Interviewer: What is the starting design, and how does it sit on its target?

Designer: It is a nanobody of 124 residues, modelled against a DUF4926 domain-containing protein.

Target: MQTKFKRGQKVKLLVNPDPEYIEYHEEVSDNPSEIKEIKKGSIGEINIILPNGQYHVEFHDKDGNAIAYVPMAEESLEAAE

Starting nanobody: QVQLVESVGGLVQPGDSLRLSCAASGPTSSIKSSAWFRQVPGKEREFVSHIFRTGYAVYADSVEGRFTISRDSAKRTVYLQMNTLAPEDTAAYYCAATLSHPRGILGESDYDSWGQGTLVTVSS

Co-folded model of the target and the binder:
Amino acid sequence: MQTKFKRGQKVKLLVNPDPEYIEYHEEVSDNPSEIKEIKKGSIGEINIILPNGQYHVEFHDKDGNAIAYVPMAEESLEAAE
Amino acid sequence: QVQLVESVGGLVQPGDSLRLSCAASGPTSSIKSSAWFRQVPGKEREFVSHIFRTGYAVYADSVEGRFTISRDSAKRTVYLQMNTLAPEDTAAYYCAATLSHPRGILGESDYDSWGQGTLVTVSS
């Protein structure tokens, strides 16, 4: 099945994500105040490709560690690189 | 090892509703997400729905708006509420669980535990 985005592709959020559905990595929750806010304009990369043009976008800290997975609809994303 | 057991399905008429349950036992804290699949004899197993630990749910196009996946964590049980059933919904229904975070295109190979299946027949 061909999809608009592929795993590993960098994407920018066109809308704020629903904070209820942000799935933080358990290790990251040790220092929640240090986590950069994930919002409109944030850049992440496609991690999971879901049915019906939906994705989980993975976000990383400055050291490259995964910090969160965010469900986003295809129309709420654009290619970033 | 995680074991999954579906409720007894049934024979229903078009337009009816039916709720399936999937009870988990064993080291259920290792479950990362849950799903339902279905299979018509002679065809490949088909994705129906998936629910993440956050409660975020996704559905196949053919069932969206009619089916609802939900979870009761206290009972370690996942449900599939099936409304407005039609003959094309006739299938064996399987619950499944992931024990690690899936990557790439979400597919059958990402699910580590499977139930035995339960038959739902919608009369034509």

Numbering runs sequentially along each chain, without an antibody scheme. The structures and outcomes are all computed, with no binding measured.

In the binder's CDR2, F52 rests on target L50 and H56, and T54 on target Y21 and E23. Binder Y56 lies against Y21 and P71 and hydrogen bonds to Q54, while Y59's backbone bonds to target N52. Framework F47 meets target P51.

CDR3 follows a target strand, with binder G104 and L106 forming backbone hydrogen bonds along N47 to I49. Binder H101 bonds to N47 and touches Y69, P102 and I105 lean on I48 and I49 respectively, and R103 sits near the target's like-charged R7.

Interviewer: What does the binder edit R53K do?

Designer: It is predicted to bind better, and becomes the parent, the design that later edits build on. In CDR2, R53 has no steady target contact, and the lysine only grazes target E26. A positive charge suits that acidic neighbour, but both residues carry one, so the contacts leave the gain largely unexplained.

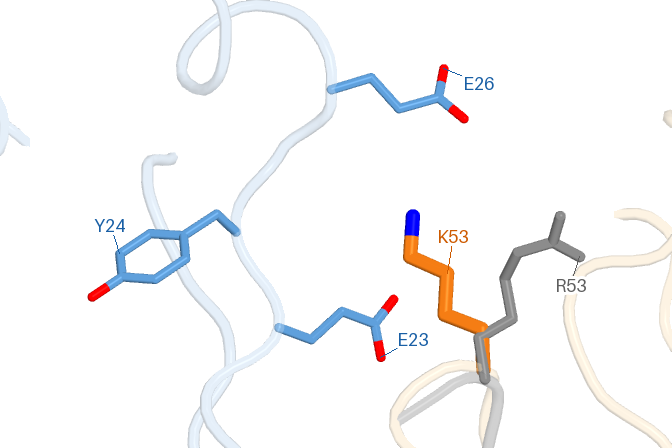
R53K near target E23, Y24 and E26, with the old side chain gray, the new one orange and target residues blue. In every panel, a dashed line is a polar contact in that particular model; the text goes by what most predictions agree on, which may be fewer bonds.

Interviewer: And F52R, next door?

Designer: Predicted affinity falls sharply. The parent's phenylalanine lies against target L50 and H56, whereas the arginine variant has no reliable pose. A flexible, charged side chain is probably a poor substitute for a flat, nonpolar ring there.

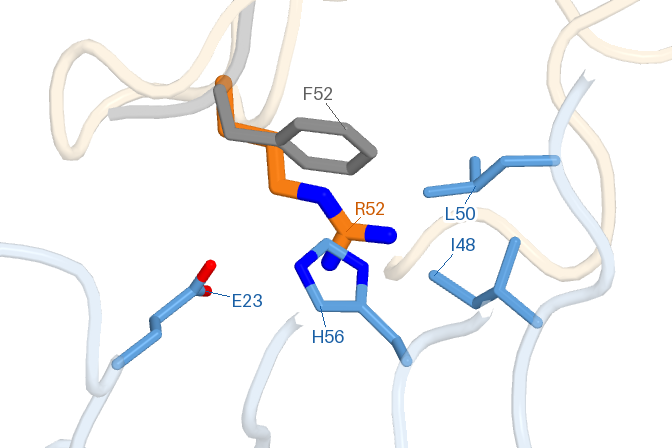
F52R, laid onto the parent's pose, with target E23, I48, L50 and H56.

Interviewer: How does Y56H fare?

Designer: It is far inferior by the score. The tyrosine combines packing on target Y21 and P71 with a hydrogen bond to Q54, and with histidine the complex cannot be modelled confidently. The smaller, more polar ring may lack the reach to do either job well.

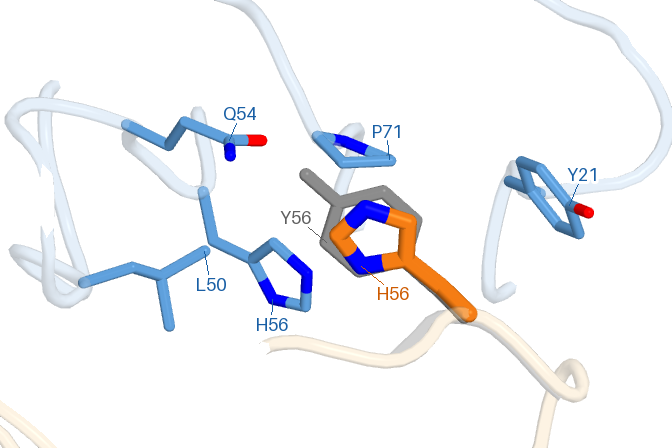
Y56H beside target Y21, L50, Q54, H56 and P71.

Interviewer: What about Y56M?

Designer: This edit is predicted to weaken binding, though less severely. Methionine still nestles against target Y21 and P71, but the hydrogen bond to Q54 is gone. That suggests a long nonpolar side chain can hold the pose, while tyrosine's ring and hydroxyl add something more.

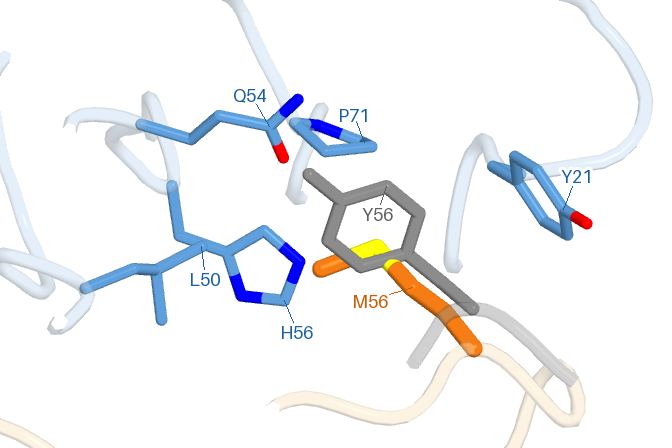
Y56M among target Y21, L50, Q54, H56 and P71.

Interviewer: What happens with T54N?

Designer: It underperforms heavily in silico. The parent's threonine fits against target Y21 and E23, but asparagine yields no dependable placement. Trading a compact, branched side chain for a longer, more polar amide may spoil a close fit.

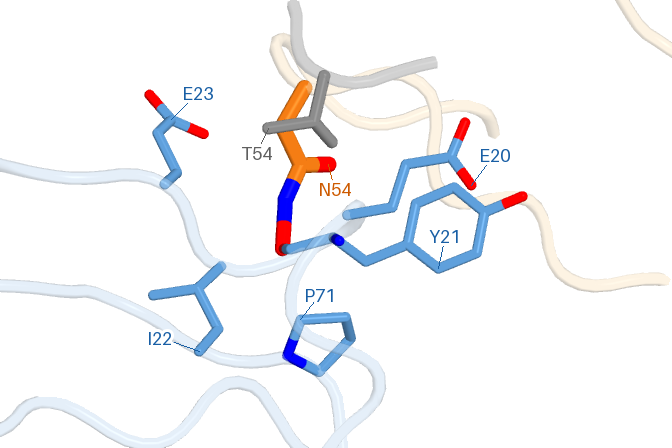
T54N beside the target's E20 to E23 loop and P71.

Interviewer: Back at binder position 56, what does Y56T give?

Designer: Predicted binding is much worse, and the pose becomes uncertain. Threonine has a hydroxyl, as tyrosine does, but is probably too short to reach target Q54 or cover Y21 and P71.

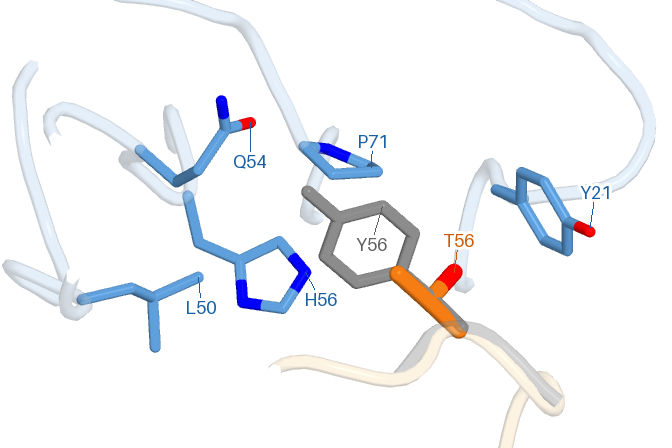
Y56T, superimposed on the parent's pose, with target Y21, Q54 and P71.

Interviewer: In CDR3, what is the effect of I105G?

Designer: Predicted affinity is about unchanged, so the parent stays. The isoleucine packs against target I49, while glycine just brushes I48. Binder G104 and L106 lose their backbone bonds to I49, and L106 shifts from target L50 to I48. Meanwhile, binder H101 gains a hydrogen bond to E23, and P102's backbone gains one to N47. The loop seems able to resettle, with gains offsetting losses.

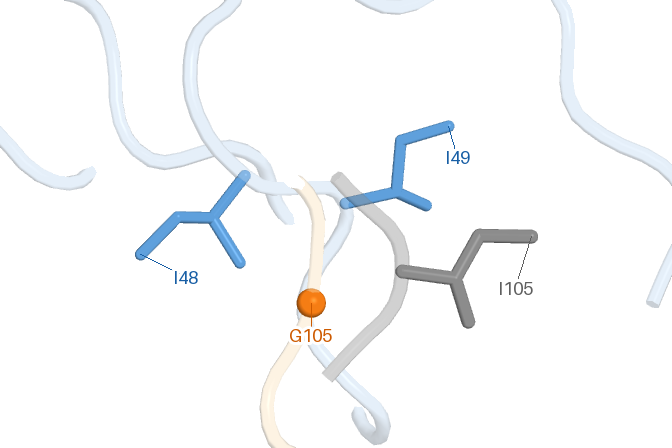
I105G next to target I48 and I49.

Interviewer: And glycine in CDR2, with Y56G?

Designer: That is predicted to weaken binding greatly, and no trustworthy pose emerges. Glycine has no side chain to offer target Y21, P71 or Q54. Unlike position 105, this site appears unable to compensate.

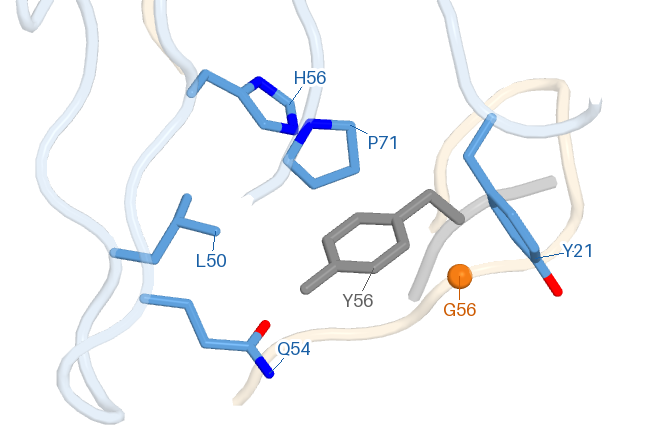
Y56G with target Y21, L50, Q54, H56 and P71.

Interviewer: How does F52L compare with the parent?

Designer: By the score it is far inferior, and the model cannot place it with confidence. Leucine is nonpolar but lacks phenylalanine's broad, flat face. Hydrophobicity alone therefore seems insufficient against target L50 and H56.

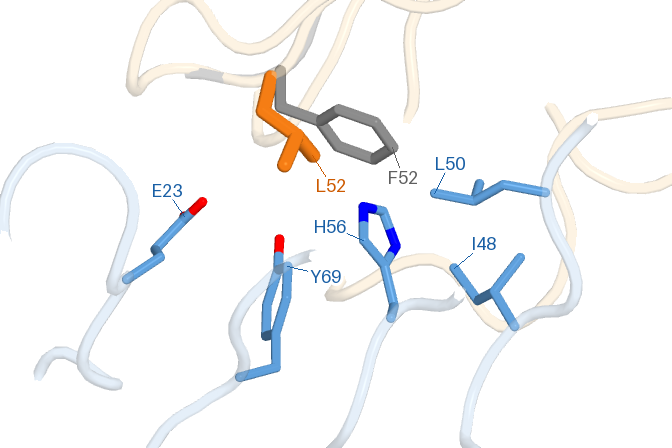
F52L near target E23, I48, L50, H56 and Y69.

Interviewer: What about F52S?

Designer: Again, predicted affinity falls steeply, with no settled pose. Small, polar serine would presumably leave a gap where the ring covers target L50 and H56.

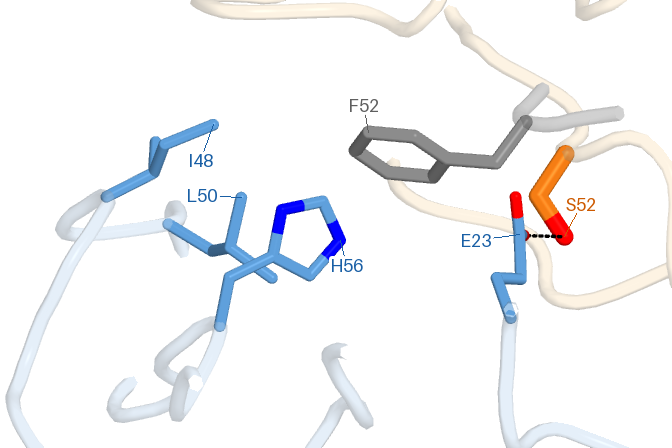
F52S facing target E23, I48, L50 and H56.

Interviewer: The next step pairs T54L/R103P. What comes of it?

Designer: The pair is predicted to bind far worse. In the parent, T54 meets target Y21 and E23, while R103 lies against R7 and forms a salt bridge with E58. The variant has no credible pose. Leucine could crowd the target loop, and proline removes the charge and constrains CDR3's backbone, but the effects cannot be separated.

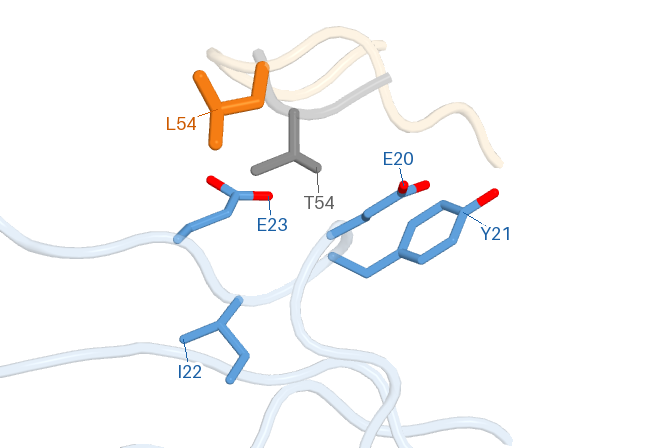
T54L beside target E20, Y21, I22 and E23.

Interviewer: What does F52Q do?

Designer: It underperforms by a wide margin in silico, leaving the binder's placement in doubt. Glutamine has length, but its polar amide probably cannot reproduce the ring's packing on target L50 and H56.

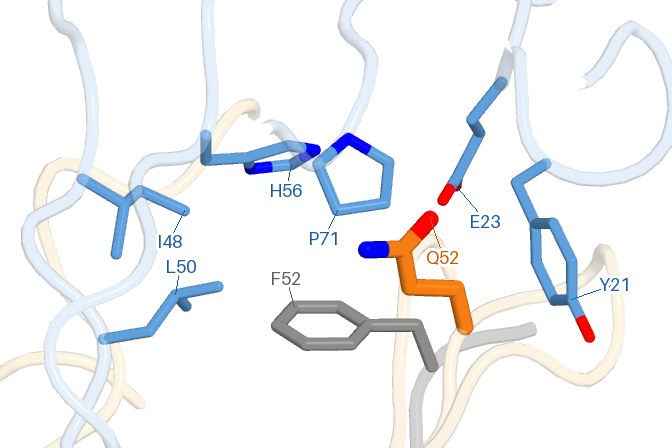
F52Q with nearby target residues, including I48, L50 and H56.

Interviewer: And T54W?

Designer: Predicted binding weakens drastically, and no convincing complex forms. Tryptophan may simply be too big for threonine's spot against target Y21 and E23. Asparagine and leucine are also larger than threonine, so limited room would fit every variant here.

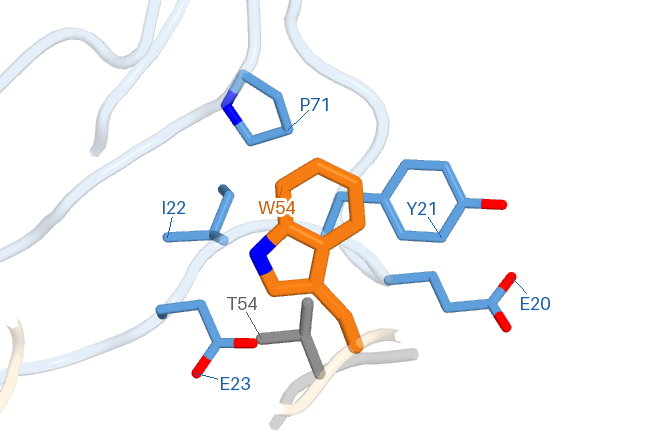
T54W by target residues E20 to E23 and P71.

Interviewer: Returning to CDR3, how does G104I fare?

Designer: It outperforms the parent in silico and takes its place. Glycine's backbone bonds to target N47 and I49 give way to isoleucine packing against R7, perhaps along the arginine's nonpolar stem.

Other contacts shift too. Binder V58 replaces F47 on target P51, I105 meets I48 as H101 and P102 leave it, and framework E64 gains a hydrogen bond to target N52. The benefit may come from this wider resettling as much as from the new side chain.

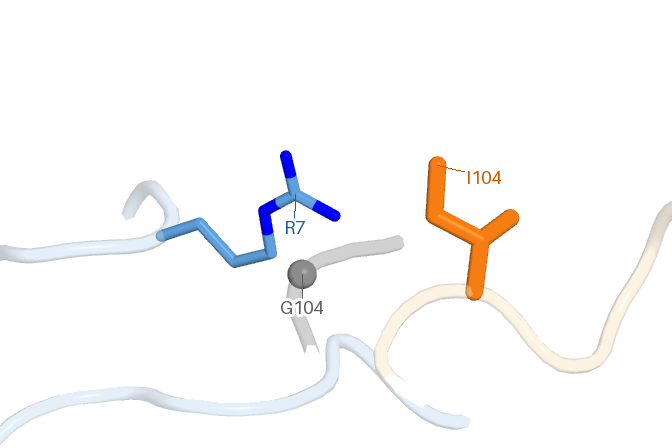
G104I near target R7, with the old binder laid onto the new pose.

Interviewer: What follows from I104G/L106E?

Designer: Predicted affinity rises, and this becomes the parent. Position 104 returns to glycine, giving up target R7 and only skimming I48. Leucine 106 packs on target P51, whereas glutamate makes only glancing contact with I49 and P51. Binder H101 gains a hydrogen bond to E23, but F52 loses a contact with I48, and K53 loses the salt bridge it has with E26 in the previous parent.

This design differs from the earlier R53K parent only by L106E, so glutamate is favored over leucine in that background. Its faint contacts do not explain why.

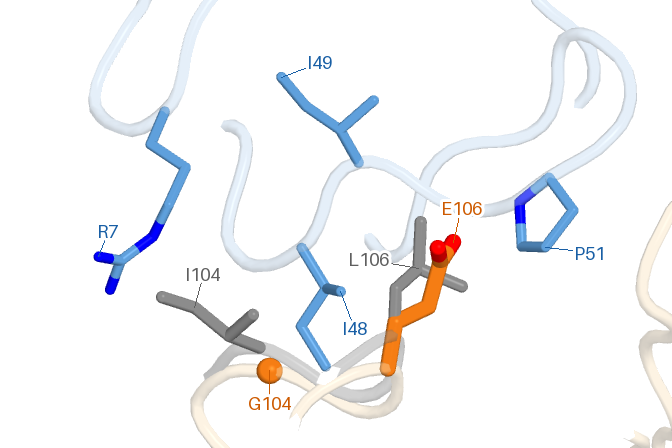
I104G/L106E with target R7, I48, I49 and P51.

Interviewer: On that parent, what does F52I give?

Designer: It is predicted to bind much worse, with no secure pose. Branched isoleucine, like leucine, seems unable to match the flat ring against target L50 and H56.

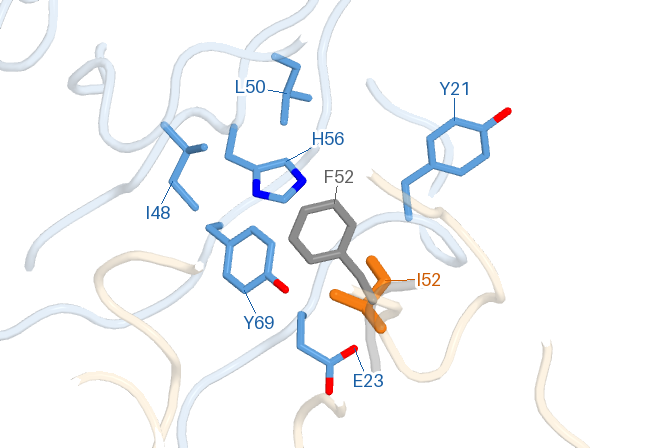
F52I among target residues including I48, L50, H56 and Y69.

Interviewer: And H101Y, in CDR3?

Designer: The tyrosine variant is superior by the score and is kept. Histidine hydrogen bonds to target E23 and touches Y69. Tyrosine retains Y69, packs against E23 and H25, and hydrogen bonds to the backbone of E26. Binder K53 also regains its salt bridge with E26. The longer aromatic side chain plausibly spans this patch better, bringing a hydroxyl within reach of the backbone.

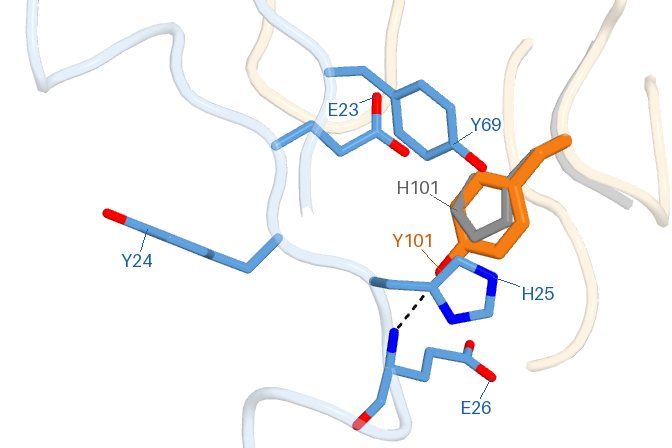
H101Y with target E23, Y24, H25, E26 and Y69.

Interviewer: Which design is best overall?

Designer: The one carrying R53K/H101Y/L106E. It is predicted to bind far better than the start, and its interface is modelled with confidence.

Final nanobody: QVQLVESVGGLVQPGDSLRLSCAASGPTSSIKSSAWFRQVPGKEREFVSHIFKTGYAVYADSVEGRFTISRDSAKRTVYLQMNTLAPEDTAAYYCAATLSYPRGIEGESDYDSWGQGTLVTVSS

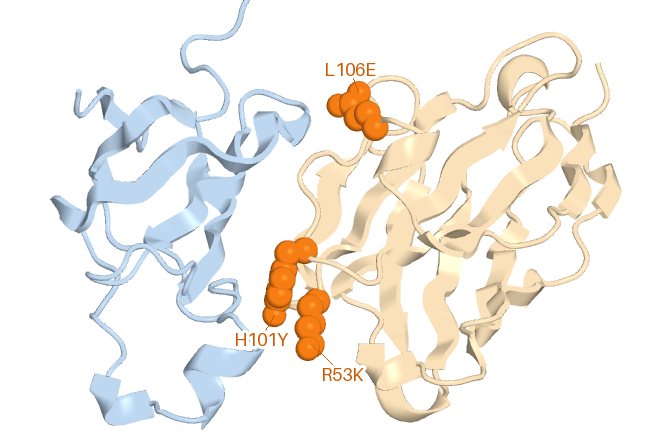
The whole final complex, with the target pale blue, the binder pale orange and side chains that differ from the start as orange spheres.

Interviewer: So what does this target want from a binder?

Designer: The predictions favor a CDR2 core left intact. That means phenylalanine at 52 against target L50 and H56, compact threonine at 54 against Y21 and E23, and tyrosine at 56, covering Y21 and P71 while bonding to Q54.

Around that core, they favor tyrosine at 101, reaching from target Y69 to E26, and lysine at 53. In the final model, binder K53 and CDR1's K32 both form salt bridges with target E26. Binder V58 and E64 add contacts with P51 and N52, and R103 pairs with E58, though none is tested alone.

Positions 104 to 106 look more adaptable: glycine or isoleucine is tolerated at 104 and 105, and glutamate is preferred to leucine at 106. The predictions argue against aliphatic or polar replacements at 52, larger side chains at 54, and short or more polar ones at 56, where even methionine falls short of tyrosine.